The target is an HPt domain-containing protein from Cyclobacteriaceae.

Target sequence: MIQLYADLKQKILEIAEGDEDFYKELTQAIYNGLIELKEVYSQGANEKDDLKIQQIRHKVKPTLMMFEFQTLIDELQLGKEIIESVGFNHEFYAHLEKFNNSLEDAIANTKLLLE

Starting nanobody, numbered sequentially along the chain: EVQLVESGGGLVQPGGSLRLSCAASGFNLNPFNLIGWVRRAPGKGEELVARLLIQYGITYYADSVKGRFTISADISKNTAYLQMNSLRVEDTAVYYCARERLNPSDPEPKLIWGQGTLVTVSS

Modelled complex:
Amino acid sequence: MIQLYADLKQKILEIAEGDEDFYKELTQAIYNGLIELKEVYSQGANEKDDLKIQQIRHKVKPTLMMFEFQTLIDELQLGKEIIESVGFNHEFYAHLEKFNNSLEDAIANTKLLLE
Amino acid sequence: EVQLVESGGGLVQPGGSLRLSCAASGFNLNPFNLIGWVRRAPGKGEELVARLLIQYGITYYADSVKGRFTISADISKNTAYLQMNSLRVEDTAVYYCARERLNPSDPEPKLIWGQGTLVTVSS
């Protein structure tokens, strides 16, 4: 777990190129993006609102790709495929539980960099 | 062919304003891009003036320009900008824009530089 996110700080530092304010703002923006992903994705799932889920998936994708949150990328893709094939069924809600666990882990590891 | 083309430089009096443009060609500006403006004054090395990470709107400004210069981008016009206000003689330099792509899957060059535009601040 710690090893999975060991490179996150280095990636943010490389983009910030030694500017501490830029580093802090970027870290906060990543954290805020993950929090929004959690809130909006869960809300879309509860409402069975595919458009809301599609919109948050597109909004967060640059963050996930730039900082290589690969587990979240893969799980979001799986959720997309489930919705497109069978909709908001038992498979989707099983995915949602796994995704929320992976997302909580990403949030916690990002939050450590804010301290 | 991918390139960045700067424009908007010229001669201006101290206290004046200029807006530099940096037009992308052969690729589209997008949220994965980190835009920079670098200047080189006569007899001096390169100075990073401003940076913009498009996804978040997060900026950096050198202390020498903070409060006077504003970096921005307009994706719909495929162009980045540097608004320079309250210009001083020491702002005289050739200004270059650069774009760094942060999408690791993107096959395009990681870093693209423009050819520069001259800004002269003189009475």
């Amino acid at each position: 777990m710690i090893q999975l996110y060991a490179d996150l700080k280095q990636k943010i530092l490389e983009i910030a190129e030694g500017d501490e304010d830029f580093y802090k703002e970027l870290t906060q923006a990543i954290y805020n993006g993950l929090i929004e992903l959690k809130e909006v994705y869960s809300q879309g799932a509860n409402e069975k609102d595919d458009l809301k889920i599609q919109q948050i998936r597109h909004k967060v994708k640059p963050t996930l790709m730039m900082f290589e949150f690969q587990t979240l990328i893969d799980e979001l893709q799986l959720g997309k495929e489930i919705i497109e094939s069978v909709g908001f069924n038992h498979e989707f809600y099983a995915h949602l539980e796994k995704f929320n666990n992976s997302l909580e882990d990403a949030i916690a590891n990002t939050k450590l960099l804010l301290e | 062919e991918v390139q960045l083309v700067e424009s908007g430089g010229g001669l201006v009096q101290p206290g004046g304003s200029l807006r530099l443009s940096c037009a992308a060609s052969g690729f589209n500006l997008n949220p994965f891009n980190l835009i920079g403006w670098v200047r080189r004054a006569p007899g001096k090395g390169e100075e990073l003036v401003a940076r913009l990470l498009i996804q978040y709107g997060i900026t950096y400004y050198a202390d020498s320009v903070k409060g006077r210069f504003t970096i921005s981008a307009d994706i719909s016009k495929n162009t980045a900008y540097l608004q320079m206000n309250s210009l001083r003689v020491e702002d005289t330099a050739v200004y270059y824009c650069a774009r760094e792509r942060l999408n690791p899957s993107d096959p395009e060059p990681k870093l693209i530089w423009g050819q520069g535009t001259l800004v002269t601040v003189s009475s």

All structures and outcomes here come from computed predictions of the interface, not from measurements of binding.

What happens with Gln55Leu, in the binder's CDR2? Gln55 lies against the target's Pro62 and Met66 and hydrogen-bonds to the backbone of its Lys59.

The swap is predicted to be helpful, and this design becomes the baseline. Leu55 gives up the hydrogen bond but stays against Pro62 and Met66. Elsewhere in the binder, Leu53 reaches Met66 and Pro31 leaves Pro62. A nonpolar side chain probably suits this greasy patch well enough to offset the lost bond.

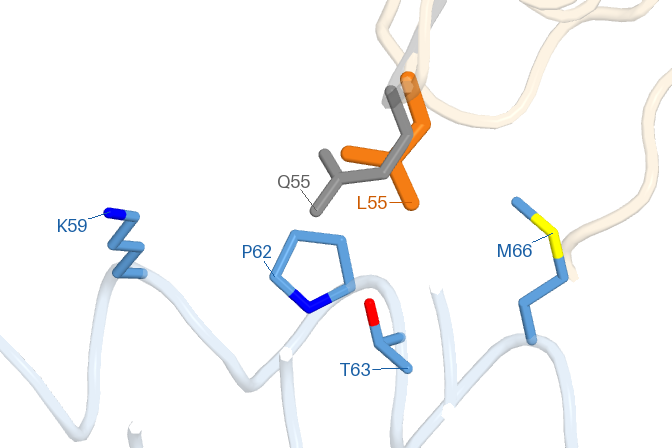
Gln55Leu, with the old side chain in gray, the new in orange, and target Lys59, Pro62, Thr63 and Met66 in blue. These views use one predicted model apiece and draw its polar contacts as dashes; only those that persist from model to model count as bonds in the text.

How does Arg51Tyr + Ile58Leu + Asn103Pro fare? Arg51 forms a salt bridge with target Glu17 and a hydrogen bond to the backbone of target Ile15. Ile58 rests on the target's Phe22, Glu25 and Leu26, and Asn103 grazes its Met65.

The combination is predicted to be very harmful. The binder can no longer be placed reliably, so its new contacts are unknown. Losing the arginine's charge pairing is a plausible cause, though any of the swaps could contribute.

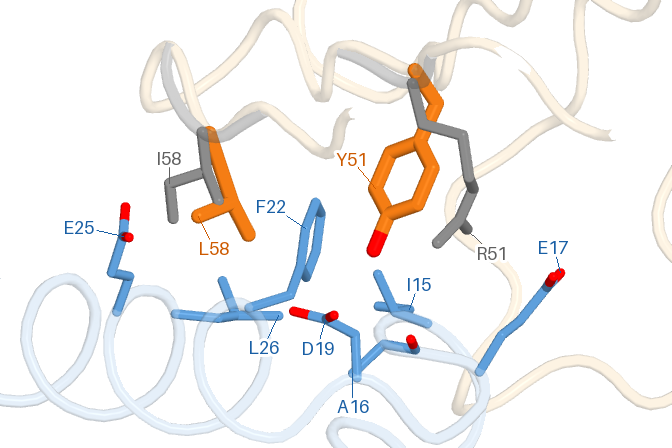
Ile58Leu and Arg51Tyr, overlaid on the earlier pose, near target Ile15, Glu17, Phe22, Glu25 and Leu26.

What about Phe32Val + Leu55Asn + Thr59Leu? Phe32, in CDR1, covers target Pro62, Met65 and Met66, Leu55 shares Pro62 and Met66, and Thr59 brushes target Phe22.

This design is predicted to be strongly harmful, and it yields no dependable arrangement of the complex. Shrinking one side chain and making another polar may leave the target's proline and methionines poorly covered.

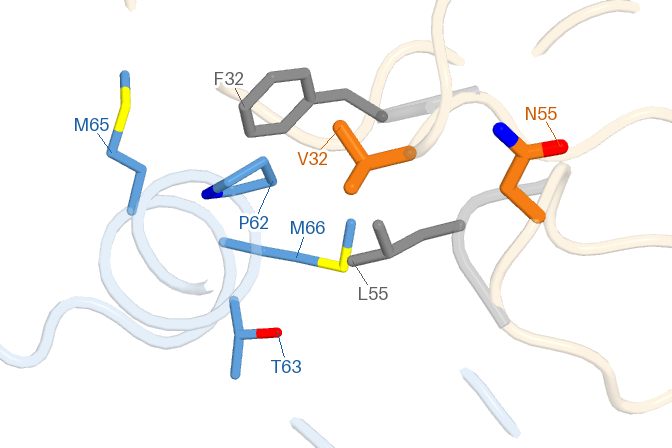
Phe32Val and Leu55Asn, overlaid on the earlier pose, beside target Pro62, Thr63, Met65 and Met66.

What does Phe32Tyr + Asn103Arg do? Phe32 sits on target Pro62, Met65 and Met66, while Asn103, in CDR3, only just reaches Met65.

The pair is predicted to be very harmful. Tyr32 keeps Pro62 and Met66 but loses Met65, which Arg103 now lies against. A bulky, charged side chain may be a poor partner for that methionine, but this design cannot separate its effect from the tyrosine's.

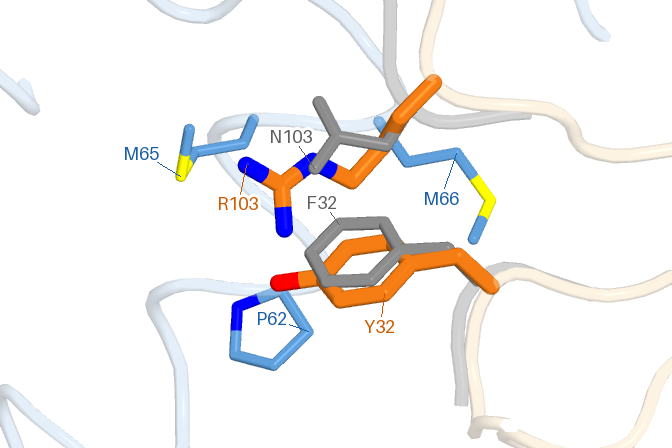
Phe32Tyr and Asn103Arg with target Pro62, Met65 and Met66.

How does Leu34Val + Leu53Ile + Tyr56Phe compare? Leu34 skims target Ile15 and Phe22, and Leu53 contacts target Leu26 and Met66. Tyr56 lies on the target's Leu26 and Ala29 and hydrogen-bonds to its Thr63.

Conservative as they are, these swaps are together predicted to be highly harmful, leaving the binder's position uncertain. Phenylalanine lacks the hydroxyl that bonds to Thr63, and valine and isoleucine branch closer to the backbone than leucine does. Either difference could spoil the fit.

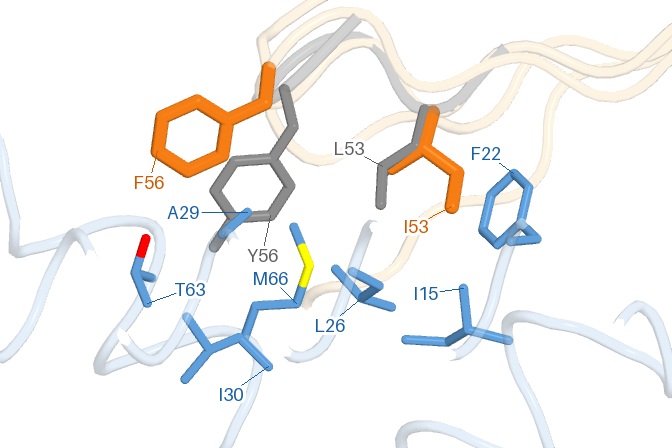
Tyr56Phe and Leu53Ile, superimposed on the earlier pose, with target Leu26, Ala29, Thr63 and Met66.

What follows from Phe32Met + Tyr56Leu + Ile58Asn? Phe32 meets target Pro62, Met65 and Met66; Tyr56 spans target Leu26, Ala29 and Thr63; and Ile58 meets target Phe22, Glu25 and Leu26.

The set is predicted to be severely harmful, with no model reliable enough to read contacts from. Removing both aromatic rings and putting an amide beside Phe22 and Leu26 probably erodes nonpolar packing across the site.

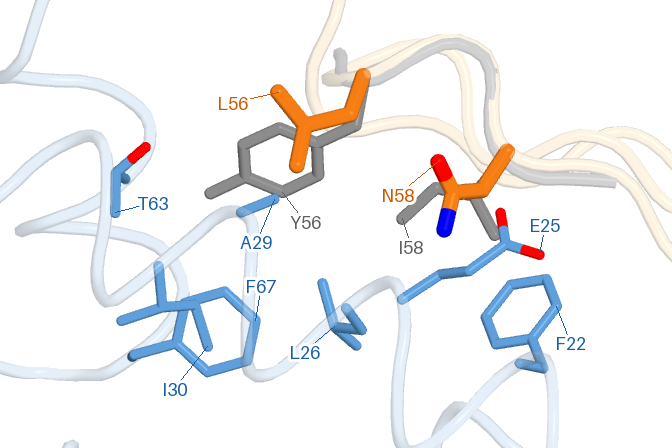
Tyr56Leu and Ile58Asn, superimposed on the earlier pose, with target Phe22, Glu25, Leu26, Ala29 and Thr63.

And Tyr56Leu + Thr59Val? Tyr56 links target Leu26 and Ala29 to target Thr63, while Thr59 makes glancing contact with target Phe22.

This too is predicted to be very harmful. Leu56 touches the target's Ala29 and Phe67 but loses Leu26 and the Thr63 bond, and Val59 grazes its Glu25. Other contacts rearrange, with binder Phe32 leaving target Met65 and binder Leu53 moving from Leu26 to Phe22. The missing tyrosine is the likelier cause, since position 59 is peripheral.

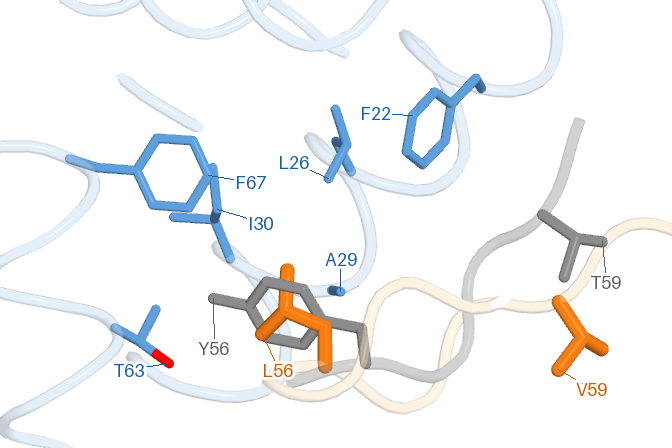
Tyr56Leu and Thr59Val among target Phe22, Leu26, Ala29, Thr63 and Phe67.

What is the effect of Ile58His + Leu102Ala? Ile58 leans on the target helix carrying Phe22, Glu25 and Leu26, and Leu102, in CDR3, touches target Ile15 and Met66.

The effect is predicted to be strongly harmful, and no trustworthy placement emerges. Histidine is more polar than isoleucine and alanine much shorter than leucine, so hydrophobic contact may suffer at both positions.

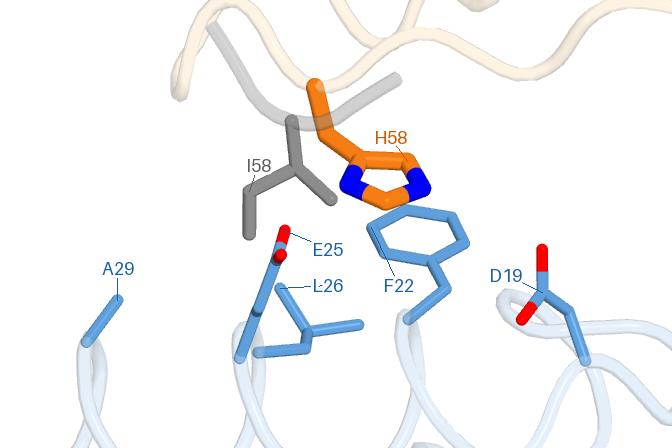
Ile58His beside target Phe22, Glu25, Leu26 and Ala29.

Where does Leu55Tyr leave the design? Leu55 rests against target Pro62 and Met66.

It is predicted to be harmless but no improvement, so the baseline keeps leucine. Tyr55 holds the same contacts and adds a hydrogen bond to the backbone of target Lys59, while binder Tyr56 replaces binder Leu53 against Met66. There seems to be room for a ring here, and little reward for the extra bond.

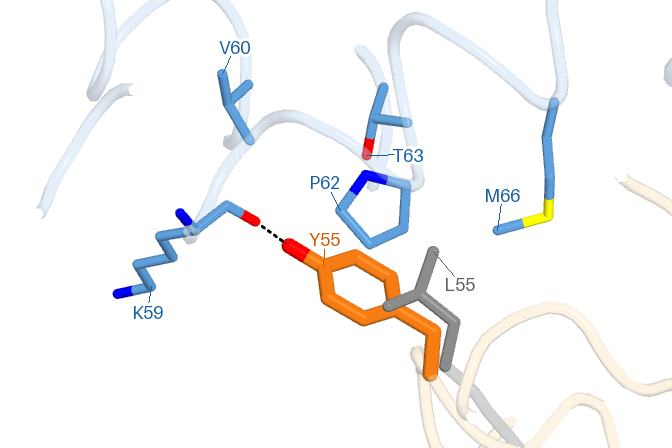
Leu55Tyr with target Lys59, Pro62, Thr63 and Met66.

What comes of Pro31Asp + Phe32Tyr? Pro31 now only skims target Met66, and Phe32 covers target Pro62, Met65 and Met66.

Together they are predicted to be helpful, and both enter the baseline. Asp31 is just as marginal against Met66, and Tyr32 keeps Pro62 and Met65 while losing Met66. These contacts do not explain the gain. Tyrosine is evidently acceptable here, which casts suspicion on Arg103 in the earlier pairing.

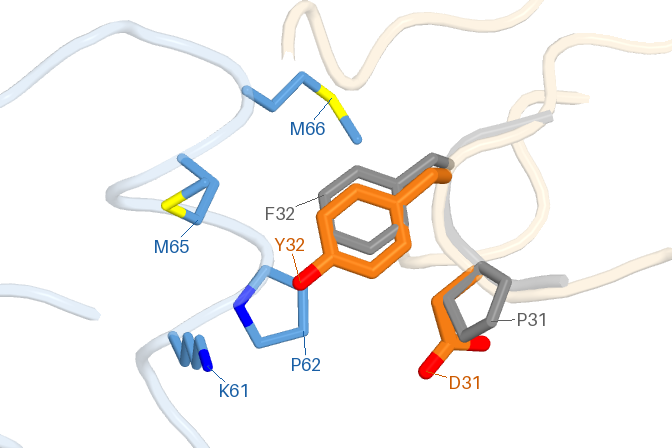
Phe32Tyr and Pro31Asp near target Lys61, Pro62, Met65 and Met66.

What does Tyr56Lys do on its own? The tyrosine packs against target Leu26 and Ala29 and hydrogen-bonds to target Thr63.

This single swap is predicted to be very harmful, and the modelled complex becomes unreliable. Here the loss traces to position 56 alone. A flexible, charged lysine probably cannot stand in for a flat ring on this largely nonpolar surface.

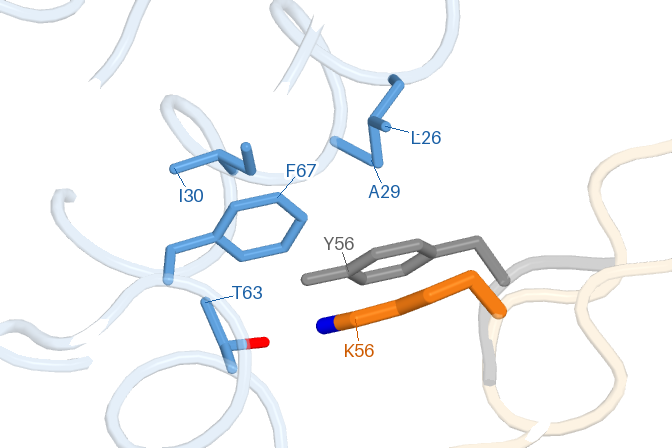
Tyr56Lys, overlaid on the earlier pose, with target Leu26, Ala29, Ile30, Thr63 and Phe67.

How about Asp31Tyr + Tyr32Phe + Tyr56Met? Asp31 brushes target Met66, Tyr32 lies on target Pro62 and Met65, and Tyr56 engages target Leu26, Ala29 and Thr63.

The result is predicted to be highly harmful, without a settled position for the binder. Methionine is hydrophobic but offers neither the ring nor the hydroxyl of Tyr56, making it a likely culprit, although the added bulk at position 31 may also matter.

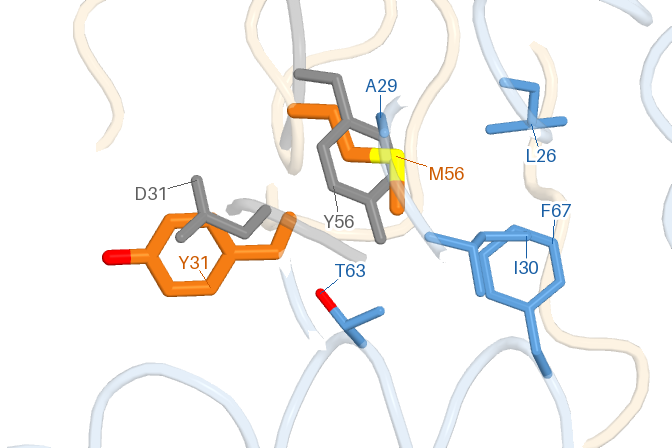
Tyr56Met and Asp31Tyr, shown with target Leu26, Ala29, Ile30, Thr63 and Phe67.

What if the only swap is Tyr32Phe? Tyr32 contacts target Pro62 and Met65.

The change is predicted to be harmless, and the baseline stays as it is. Phe32 keeps those contacts and regains target Met66. Either ring appears to serve, which suggests that Asp31 supplies the benefit of Pro31Asp + Phe32Tyr.

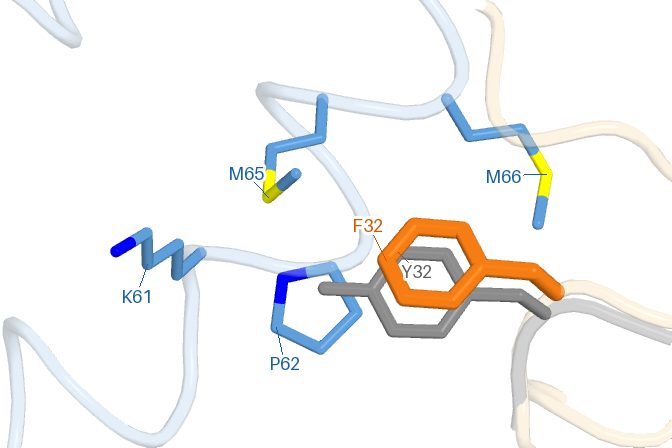
Tyr32Phe beside target Lys61, Pro62, Met65 and Met66.

How does Glu100Lys fare? Glu100, in CDR3, sits close to another negative charge, the target's Glu17.

Reversing the charge is predicted to be harmless, with no clear gain, so the baseline is unchanged. Lys100 does form a salt bridge with Glu17. Water may screen charges at this target loop, leaving both the old repulsion and the new attraction modest.

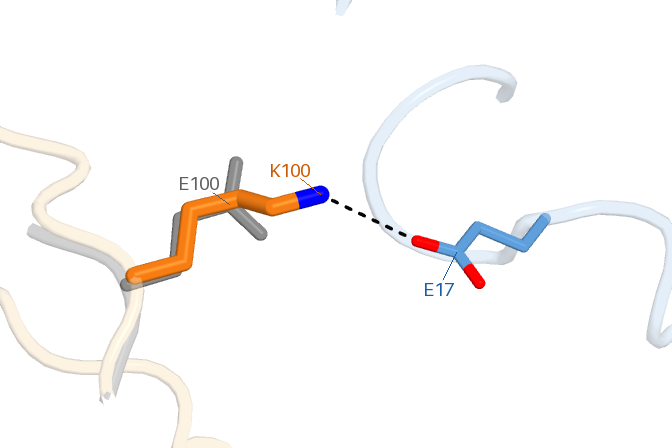
Glu100Lys with target Glu17.

What happens with Tyr32Phe + Glu100Lys + Arg101Asn? Tyr32 rests on target Pro62 and Met65, Glu100 is near target Glu17, and Arg101 has no lasting contact with the target.

The trio is predicted to be helpful and becomes the baseline. Phe32 adds target Met66, Lys100 pairs with Glu17, and Asn101 likewise finds no regular partner. Binder Arg51 gives up its bond to target Ile15 and its packing against Glu17, forming a salt bridge with target Asp19. It and binder Leu34 settle against target Phe22, while binder Leu53 leaves target Leu26. Since the first two swaps change little separately, the gain may come from Asn101 acting indirectly or from the combination.

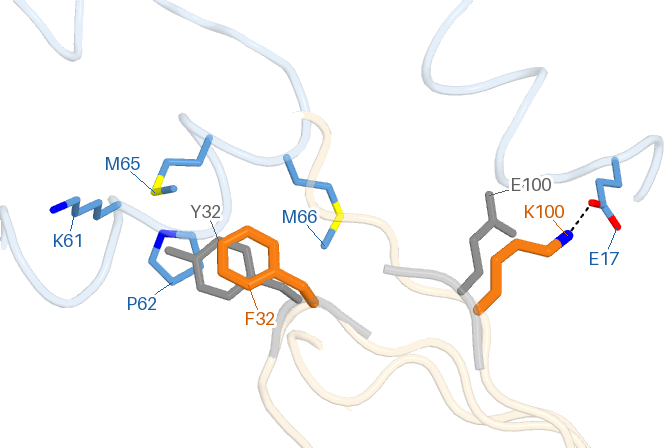
Tyr32Phe and Glu100Lys with target Glu17, Pro62, Met65 and Met66.

What does Leu34Ile + Tyr56Gln bring? Leu34 now lies against target Phe22, and Tyr56 still joins target Leu26, Ala29 and Thr63.

These swaps are predicted to be very harmful. The binder shifts, and Ile34 merely grazes target Ile15. Gln56 leaves Leu26 and Ala29 for the target's Pro62, Thr63 and Met66, hydrogen-bonding to the Pro62 backbone. Binder Leu55 loses Met66 and binder Ile58 loses Phe22. The tyrosine may be what keeps CDR2 aligned, though Ile34 could share the blame.

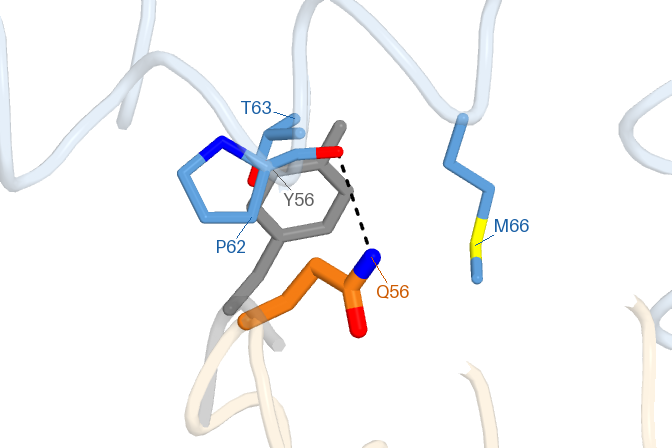
Tyr56Gln, with the old binder overlaid on the new pose, near target Pro62, Thr63 and Met66.

Which design is best overall? It carries Pro31Asp + Gln55Leu + Glu100Lys + Arg101Asn, has a confidently modelled interface, and is predicted to be far better than the start.

Its sequence: EVQLVESGGGLVQPGGSLRLSCAASGFNLNDFNLIGWVRRAPGKGEELVARLLILYGITYYADSVKGRFTISADISKNTAYLQMNSLRVEDTAVYYCARKNLNPSDPEPKLIWGQGTLVTVSS

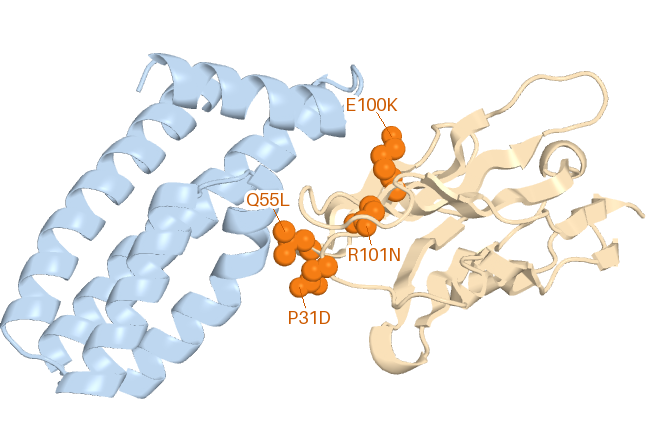
The whole final complex, with the target pale blue, the binder pale orange and side chains that differ from the start as orange spheres.

So what does this target want from a binder? The predictions favor hydrophobic cover for its helices. On the patch formed by target Pro62, Met65 and Met66, that means phenylalanine or tyrosine at binder position 32 and leucine or tyrosine at 55. They favor tyrosine at 56, lying on target Leu26 and Ala29 and bonding to target Thr63. Binder Leu34, Leu53, Ile58 and Leu102 complete the nonpolar face, though none is tested alone.

Opposite the target's acidic loop, the favored design pairs binder Arg51 with Asp19 and binder Lys100 with Glu17, although the lysine alone brings no clear gain. It also carries Asp31 and Asn101, whose roles the contacts leave unexplained. Above all, the predictions argue against replacing Tyr56, since every design that does so fares far worse. On the weaker evidence of combined swaps, they also discourage removing Arg51, putting arginine or proline at 103, and making the nonpolar face smaller or more polar.